# Designing a nanobody against a fungal LYR protein

The target is the Complex 1 LYR protein domain-containing protein from Agaricomycetes.

Target sequence: MVNPPSRQHILHLYGSTLRAAKSFSSYNFRNYFVQRTRENFRNMQAEQDPGKLSHAYNEAVKELAVLRRSAMVNQLYGGWRLAVEEQSEVRERGEN

Starting nanobody, numbered sequentially: EVQLVESGGGLVQAGGSLRLSCVASGIGATLEFMAWYRQPPGNERDWVATIIDDTTNYADSVKGRFTVSRDNAKNTLYLQMNSLEPEDTATYYCWDVEKDIWGQGTLVTVSS

Computed backbone of the complex, before any changes:
Amino acid sequence: MVNPPSRQHILHLYGSTLRAAKSFSSYNFRNYFVQRTRENFRNMQAEQDPGKLSHAYNEAVKELAVLRRSAMVNQLYGGWRLAVEEQSEVRERGEN
Amino acid sequence: EVQLVESGGGLVQAGGSLRLSCVASGIGATLEFMAWYRQPPGNERDWVATIIDDTTNYADSVKGRFTVSRDNAKNTLYLQMNSLEPEDTATYYCWDVEKDIWGQGTLVTVSS
């Protein structure tokens, strides 16, 4: 059985994950991952079952690793994605 | 860069009150996700309280006695400490959890 995470470990994970989410250059990915991160942390704060908390923490650790890789790829190709986002925003403004 | 400076510590008798301040400065300084920790002499840092936006959480040992508040106009986080006990003696730190930045700490000594 994995030891339950300490509150400091949970807070540090949340801060690290927020930092990774905010590093996306794509507005849509950045906004999505920031909101997802906040929701996951609120759920962990409300969880009173140590087993469920430990599971949620371990899953969030795995997700941080994936998020960091995804953010790095997004920064590498972010120029193309920014151009697409700008085109979409212009179309929306032009559709009165 | 963001810097955090704690103040307001000192010597107080048991049952007394203190208000600690944590002033944030620098580009990008916010107080959206902050925590208070304390380090008793010879021990590890212990969690005291967390504030996320407007939601606060407290360690059981301080609930009802300590209150976290924030003044965004002054970029200042506060810890109001009432009914202080000798076991509250510690160096108190504020922590910007998102940026992973700690202050230098302010010493609180509670005498019996």
């Amino acid at each position: 059985m994995v030891n339950p995470p300490s509150r400091q470990h949970i807070l540090h994970l949340y801060g690290s994950t927020l930092r990774a989410a905010k590093s996306f250059s794509s507005y849509n990915f950045r906004n999505y991952f920031v909101q997802r991160t906040r929701e996951n942390f609120r759920n962990m704060q409300a969880e009173q079952d140590p087993g469920k908390l430990s599971h949620a923490y371990n899953e969030a650790v795995k997700e941080l690793a994936v998020l960091r890789r995804s953010a790095m790829v997004n920064q590498l190709y972010g120029g193309w994605r920014l151009a697409v986002e700008e085109q979409s925003e212009v179309r929306e403004r032009g559709e009165n | 860069e963001v810097q955090l400076v704690e103040s307001g510590g000192g010597l107080v008798q048991a049952g007394g009150s203190l208000r600690l301040s944590c002033v944030a400065s620098g580009i990008g300084a916010t107080l959206e996700f902050m925590a208070w920790y304390r380090q008793p002499p010879g021990n590890e840092r212990d969690w005291v309280a967390t504030i996320i936006d407007d939601t606060t959480n407290y360690a059981d040992s301080v609930k009802g006695r300590f209150t976290v508040s924030r003044d965004n106009a002054k970029n200042t986080l506060y810890l109001q400490m009432n009914s202080l006990e000798p076991e509250d003696t510690a160096t108190y730190y504020c922590w910007d959890v998102e940026k992973d930045i700690w202050g230098q700490g302010t010493l609180v000594t509670v005498s019996s």

Nothing here is measured in a lab: the structures and the effects on binding are all computational predictions.

## The CDR1 and CDR3 loops

What do E32D in CDR1 and K99L in CDR3 do?

Result: Predicted binding is about unchanged, so the starting design stays. The shorter D32 forms a salt bridge with target R38, which E32 only grazes. Position 99 brushes target R19 either way.

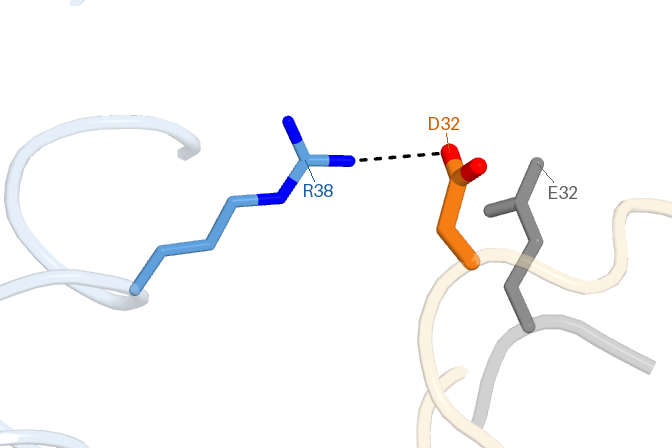
E32D beside target R38, with the old side chain gray, the new one orange and target residues blue. These views use one predicted model apiece and draw its polar contacts as dashes; the text goes by what most predictions agree on, which may be fewer bonds.

What about W95V in CDR3?

Result: This mutation is predicted to weaken binding. W95 lies against target Q8, L11 and H12, whereas the valine design cannot be placed reliably. Valine is probably too small to cover that helical surface.

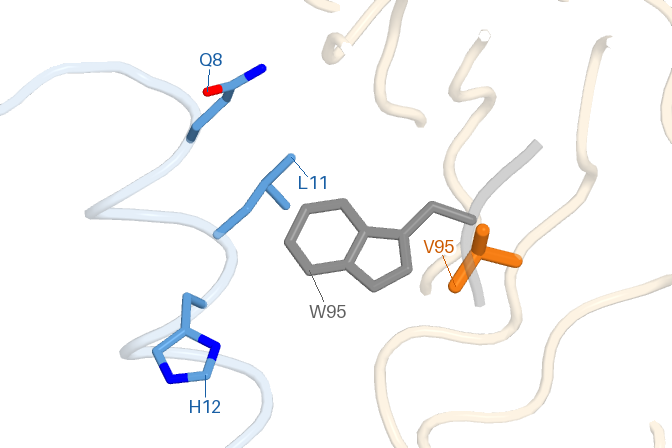
W95V with target Q8, L11 and H12.

How does F33T in CDR1 fare?

Result: It is predicted to strengthen binding, and is kept. F33 meets target L11, Y14 and L18, while the small, polar threonine retains only Y14. The contacts alone do not explain the gain.

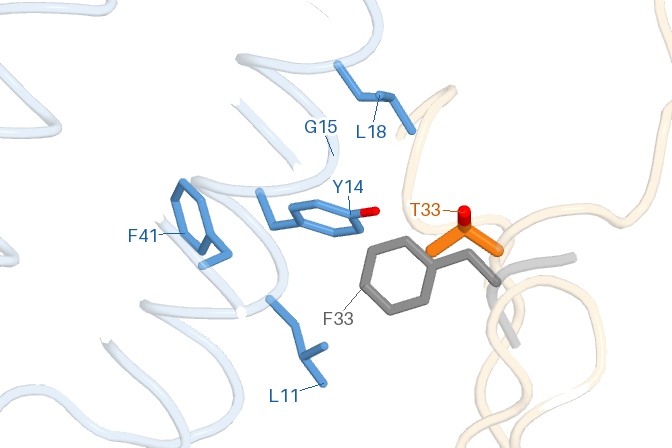
F33T among target L11, Y14 and L18.

## The CDR2 loop

Does I52L make a difference?

Result: Predicted binding stays level with the best design so far, so I52 remains. These similarly sized hydrophobic residues both rest on target Y14, although binder D100 loses its hydrogen bond to target H12.

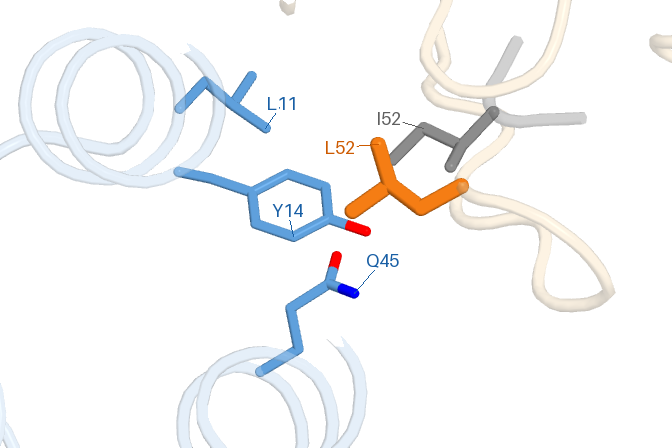
I52L near target L11, Y14 and Q45.

And I52F together with T55G?

Result: Binding is predicted to hold steady, and neither is adopted. The larger ring reaches target L11 and F41 as well as Y14, while position 55 makes no lasting contact. Elsewhere the binder gains packing on target G15 and Q8 but loses it on K22, possibly an even trade.

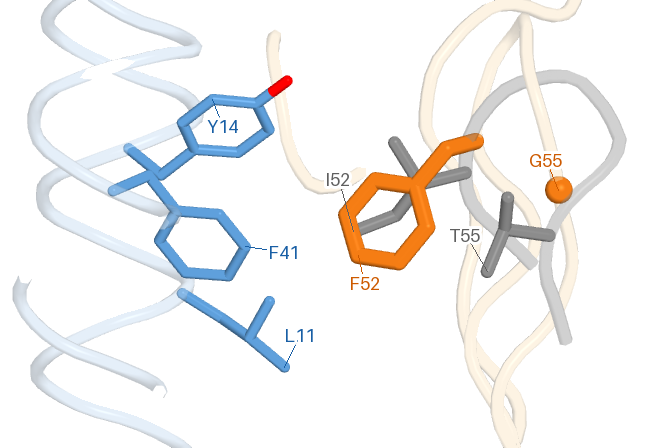
I52F and T55G with target L11, Y14 and F41.

## CDR1 and CDR3 along the target helix

What happens with E32D and T33F in CDR1?

Result: The pair is predicted to weaken binding sharply. In the best design so far, E32 forms a salt bridge with target K22 and T33 touches target Y14. The mutant has no dependable placement, and the two effects cannot be separated.

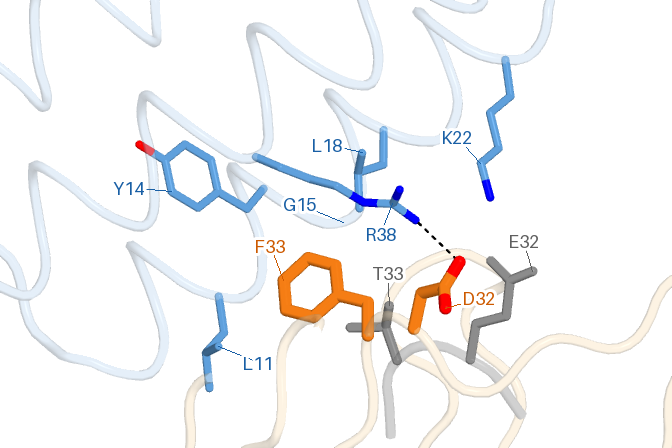
T33F and E32D near target Y14, L18, K22 and R38.

What does V97T do in CDR3?

Result: Weaker binding is predicted. Threonine still contacts target L11, but replaces a methyl with a hydroxyl, probably a poorer partner for leucine. Binder E98 also shifts its packing from target L18 and K22 to G15, and binder D100 loses its hydrogen bond to target H12.

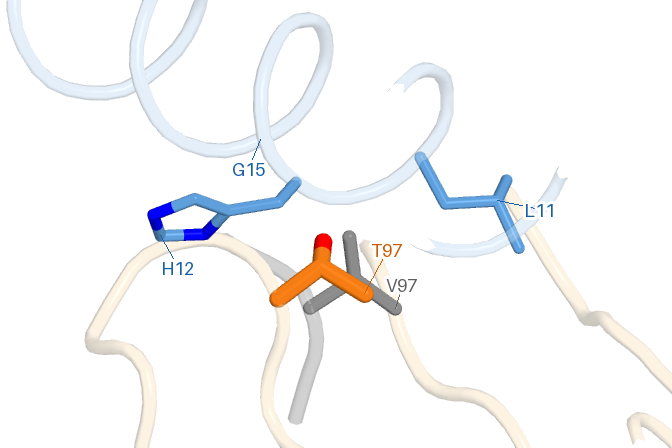
V97T beside target L11, H12 and G15.

How about pairing T33F with K99R?

Result: This design is predicted to weaken binding. Position 33 trades target Y14 for L18. Arginine keeps the positive charge at 99, but the backbone hydrogen bond to target R19 disappears. Either change could be responsible.

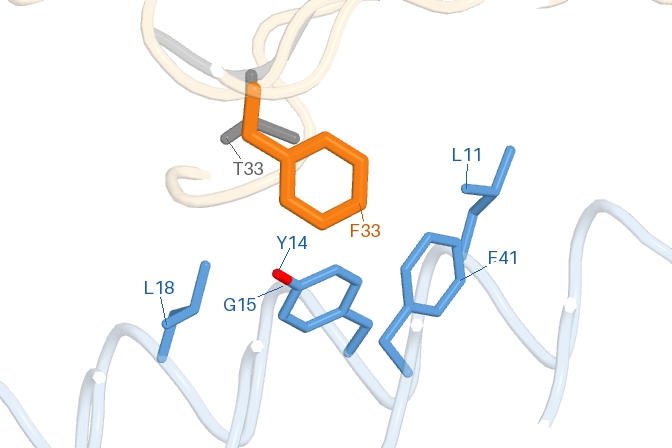
T33F with target L11, Y14 and L18.

What if CDR3 takes V97L and K99L?

Result: Together they are predicted to strengthen binding, and both carry forward. L97 keeps the contact with target L11, perhaps filling the space better, while L99 gives up the backbone hydrogen bond to target R19. Removing a positive charge near that arginine could also help; neither mutation is tested alone.

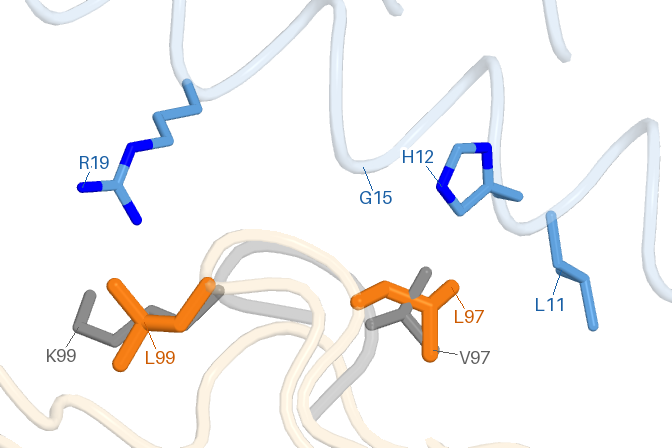
V97L and K99L with target L11, H12, G15 and R19.

What follows from T50P in CDR2 plus L97T?

Result: Predicted binding weakens greatly. P50 settles against target L11, which T50 only skims, but T97 makes just glancing contact with target L11, H12, G15 and S16. Binder E98 also leaves target L18. Lost hydrophobic bulk may matter, as may proline's constraint on the backbone.

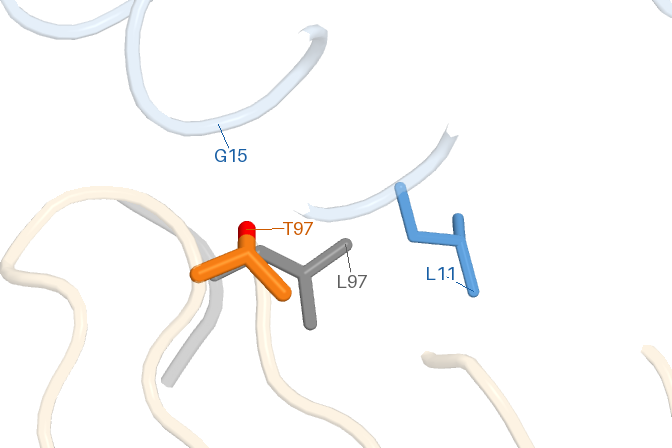
L97T beside target L11 and G15.

And L97Q alone?

Result: Glutamine is predicted to weaken binding substantially. Leucine sits against target L11, while the mutant's binding position is uncertain. Together with V97T, this suggests that position 97 needs a nonpolar side chain.

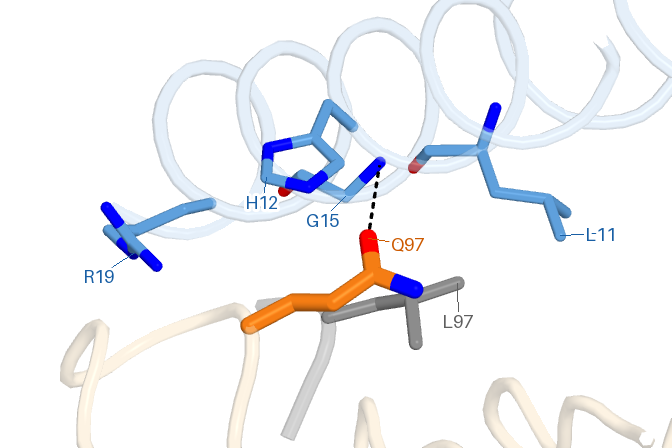
L97Q near target L11, H12, G15 and R19.

How do W95S and D100N affect CDR3?

Result: Much weaker binding is expected. The small serine abandons tryptophan's contacts with target Q8, L11 and H12, and neutral N100 loses the hydrogen bond to that histidine. Binder I52 also parts from target F41. A new salt bridge from binder E32 to target R38 does not compensate.

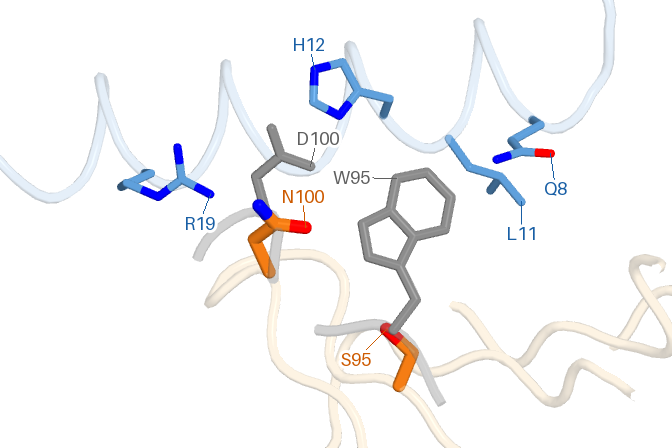
W95S and D100N with target Q8, L11, H12 and R19.

## CDR2 and its neighboring loops

What comes of I52V in CDR2 with E98Y in CDR3?

Result: The combination is predicted to weaken binding severely. Beforehand, I52 contacts target Y14 and F41, and E98 lies along target L18 and K22, forming a salt bridge with the lysine. No trustworthy arrangement emerges afterwards. Losing that charge pair is a plausible cause, though the smaller valine may contribute.

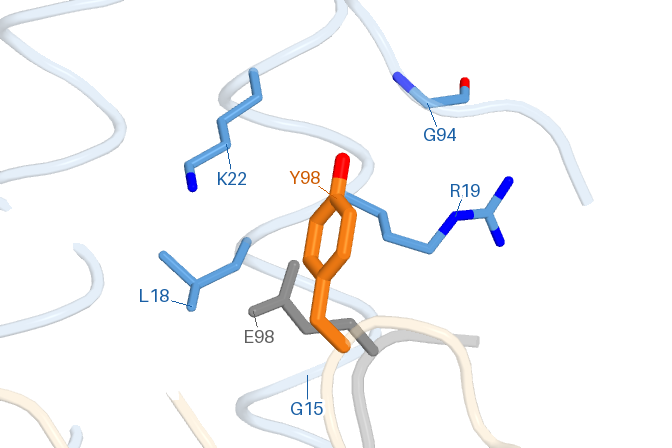
E98Y near target L18, R19 and K22.

What about T33Y with I52E?

Result: Binding is predicted to strengthen, making this the best design so far. Y33 spans target Y14 and L18, where threonine reaches only the former. E52 gives up target F41 but stays against target Y14 and adds a hydrogen bond to it. Tyrosine offers both a ring and a hydroxyl, so this mix of packing and polarity may suit it.

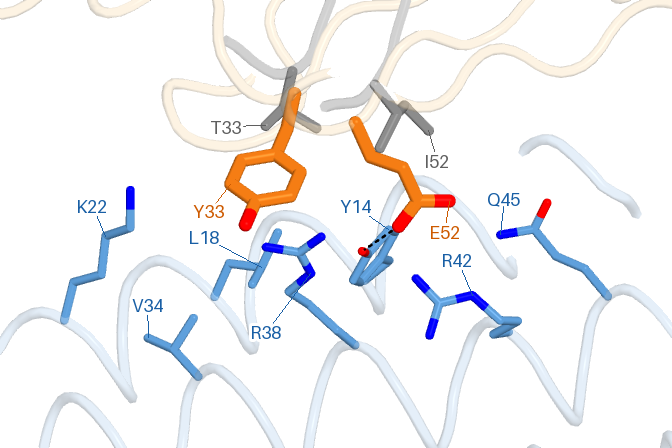
T33Y and I52E around target Y14, L18 and R38.

How does Y33T fare alongside W95L?

Result: Predicted binding is far weaker, with no reliable model of the complex. Two aromatic rings go at once: Y33 from target Y14 and L18, and W95 from target Q8, L11 and H12. Smaller side chains probably cannot cover the same surface.

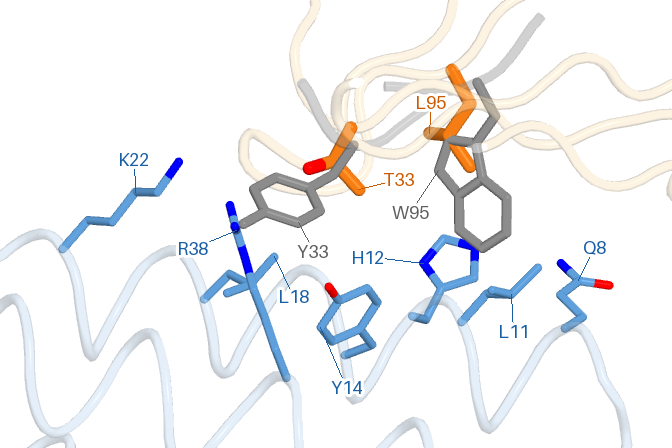
Y33T and W95L with target Q8, L11, H12, Y14 and L18.

What do Y33F and E52I do together?

Result: They are predicted to weaken binding markedly, leaving the nanobody's placement unresolved. Isoleucine cannot reproduce E52's hydrogen bond to target Y14, and phenylalanine removes the hydroxyl from the ring facing target Y14 and L18. Both polar groups may matter.

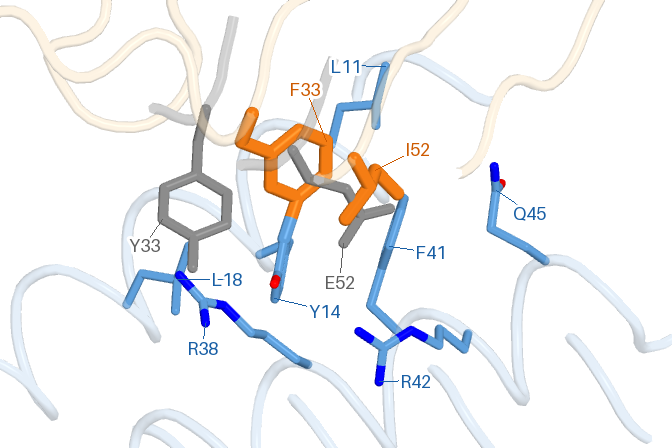
Y33F and E52I near target Y14, L18 and F41.

And Y33F with L99K instead?

Result: This pair is predicted to weaken binding. F33 keeps target Y14 and L18 and adds G15, while position 99 still only brushes target R19. The contacts offer no clear explanation, though the missing hydroxyl or the restored positive charge could be involved.

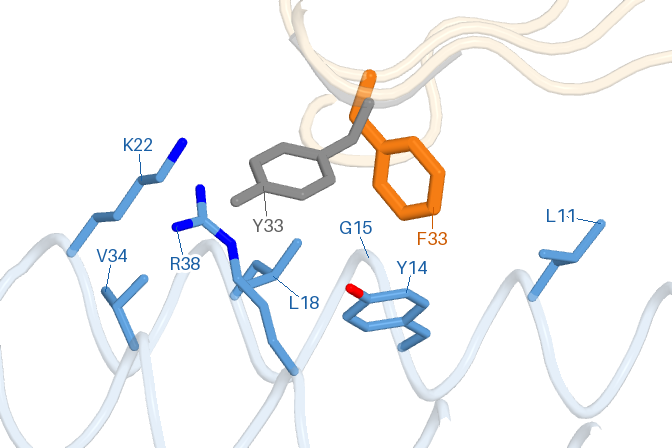
F33 replacing Y33 (Y33F) among target Y14, G15 and L18.

What happens with D53E and T55G in CDR2?

Result: The mutations are predicted to strengthen binding, and both are retained. D53 hardly reaches target R38, but the longer E53 forms a salt bridge with it, and binder D54 gains one too. G55 has no stable target contact, though its flexibility might help the loop present both acids.

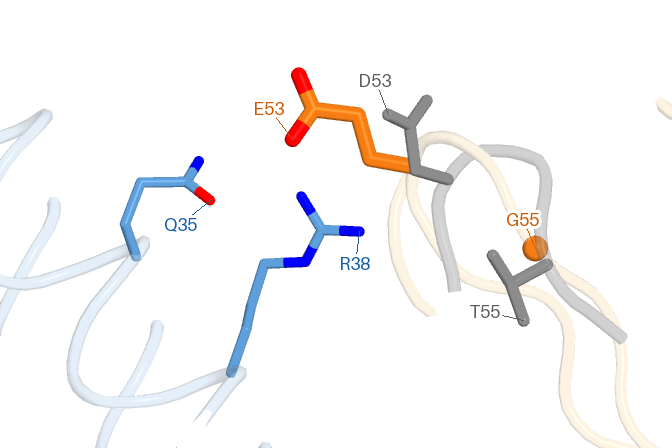
D53E and T55G with target Q35 and R38.

What if E52I and L97V restore the starting residues at those positions?

Result: A large weakening of binding is predicted, and the bound arrangement becomes uncertain. The mutations remove the group that hydrogen bonds to target Y14 and shorten the side chain against target L11. Their individual costs are unknown.

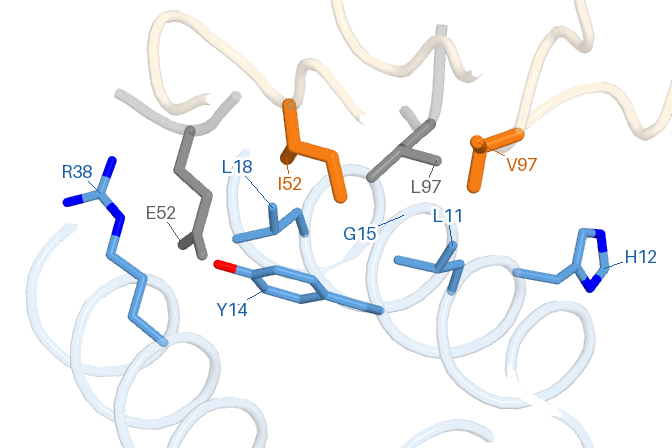
L97V and E52I near target L11 and Y14.

## The whole interface

The best design overall carries F33Y, I52E, D53E, T55G, V97L and K99L. It is predicted to bind far more strongly than the starting nanobody, and its interface is modelled with confidence.

Final sequence: EVQLVESGGGLVQAGGSLRLSCVASGIGATLEYMAWYRQPPGNERDWVATIEEDGTNYADSVKGRFTVSRDNAKNTLYLQMNSLEPEDTATYYCWDLELDIWGQGTLVTVSS

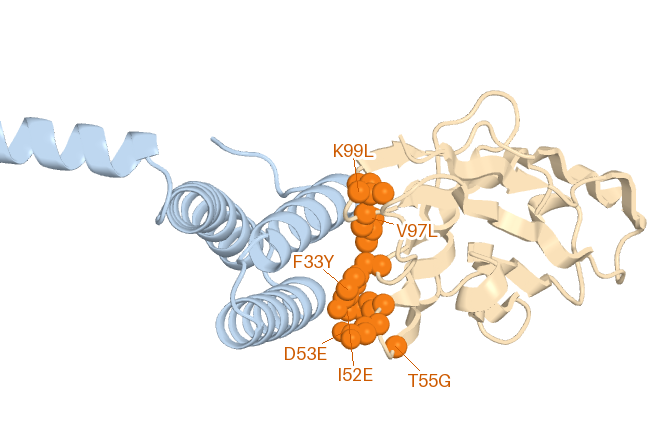
The final complex, with the target pale blue, the binder pale orange and side chains that differ from the start as orange spheres.

Around target Q8, L11 and H12, the predictions favor broad, largely hydrophobic coverage: tryptophan at binder position 95 and leucine at 97, with D100 hydrogen bonding to the histidine. The binder's framework residues Y37, W47 and W102 add packing across target R7, Q8 and L11.

Around target Y14 and L18, they favor tyrosine at 33 paired with a hydrogen-bonding glutamate at 52. The target's positive charges are met by acids: binder E32 and E98 for target K22, and binder E53 and D54 for target R38. Binder G55 and L99 belong to favored pairs of mutations, but their own contributions are unresolved.

The predictions argue against shrinking binder W95 or making position 97 polar. They also disfavor phenylalanine at 33, even where it touches more of the target, and, on the evidence of paired mutations, removing the acids at 52, 98 or 100.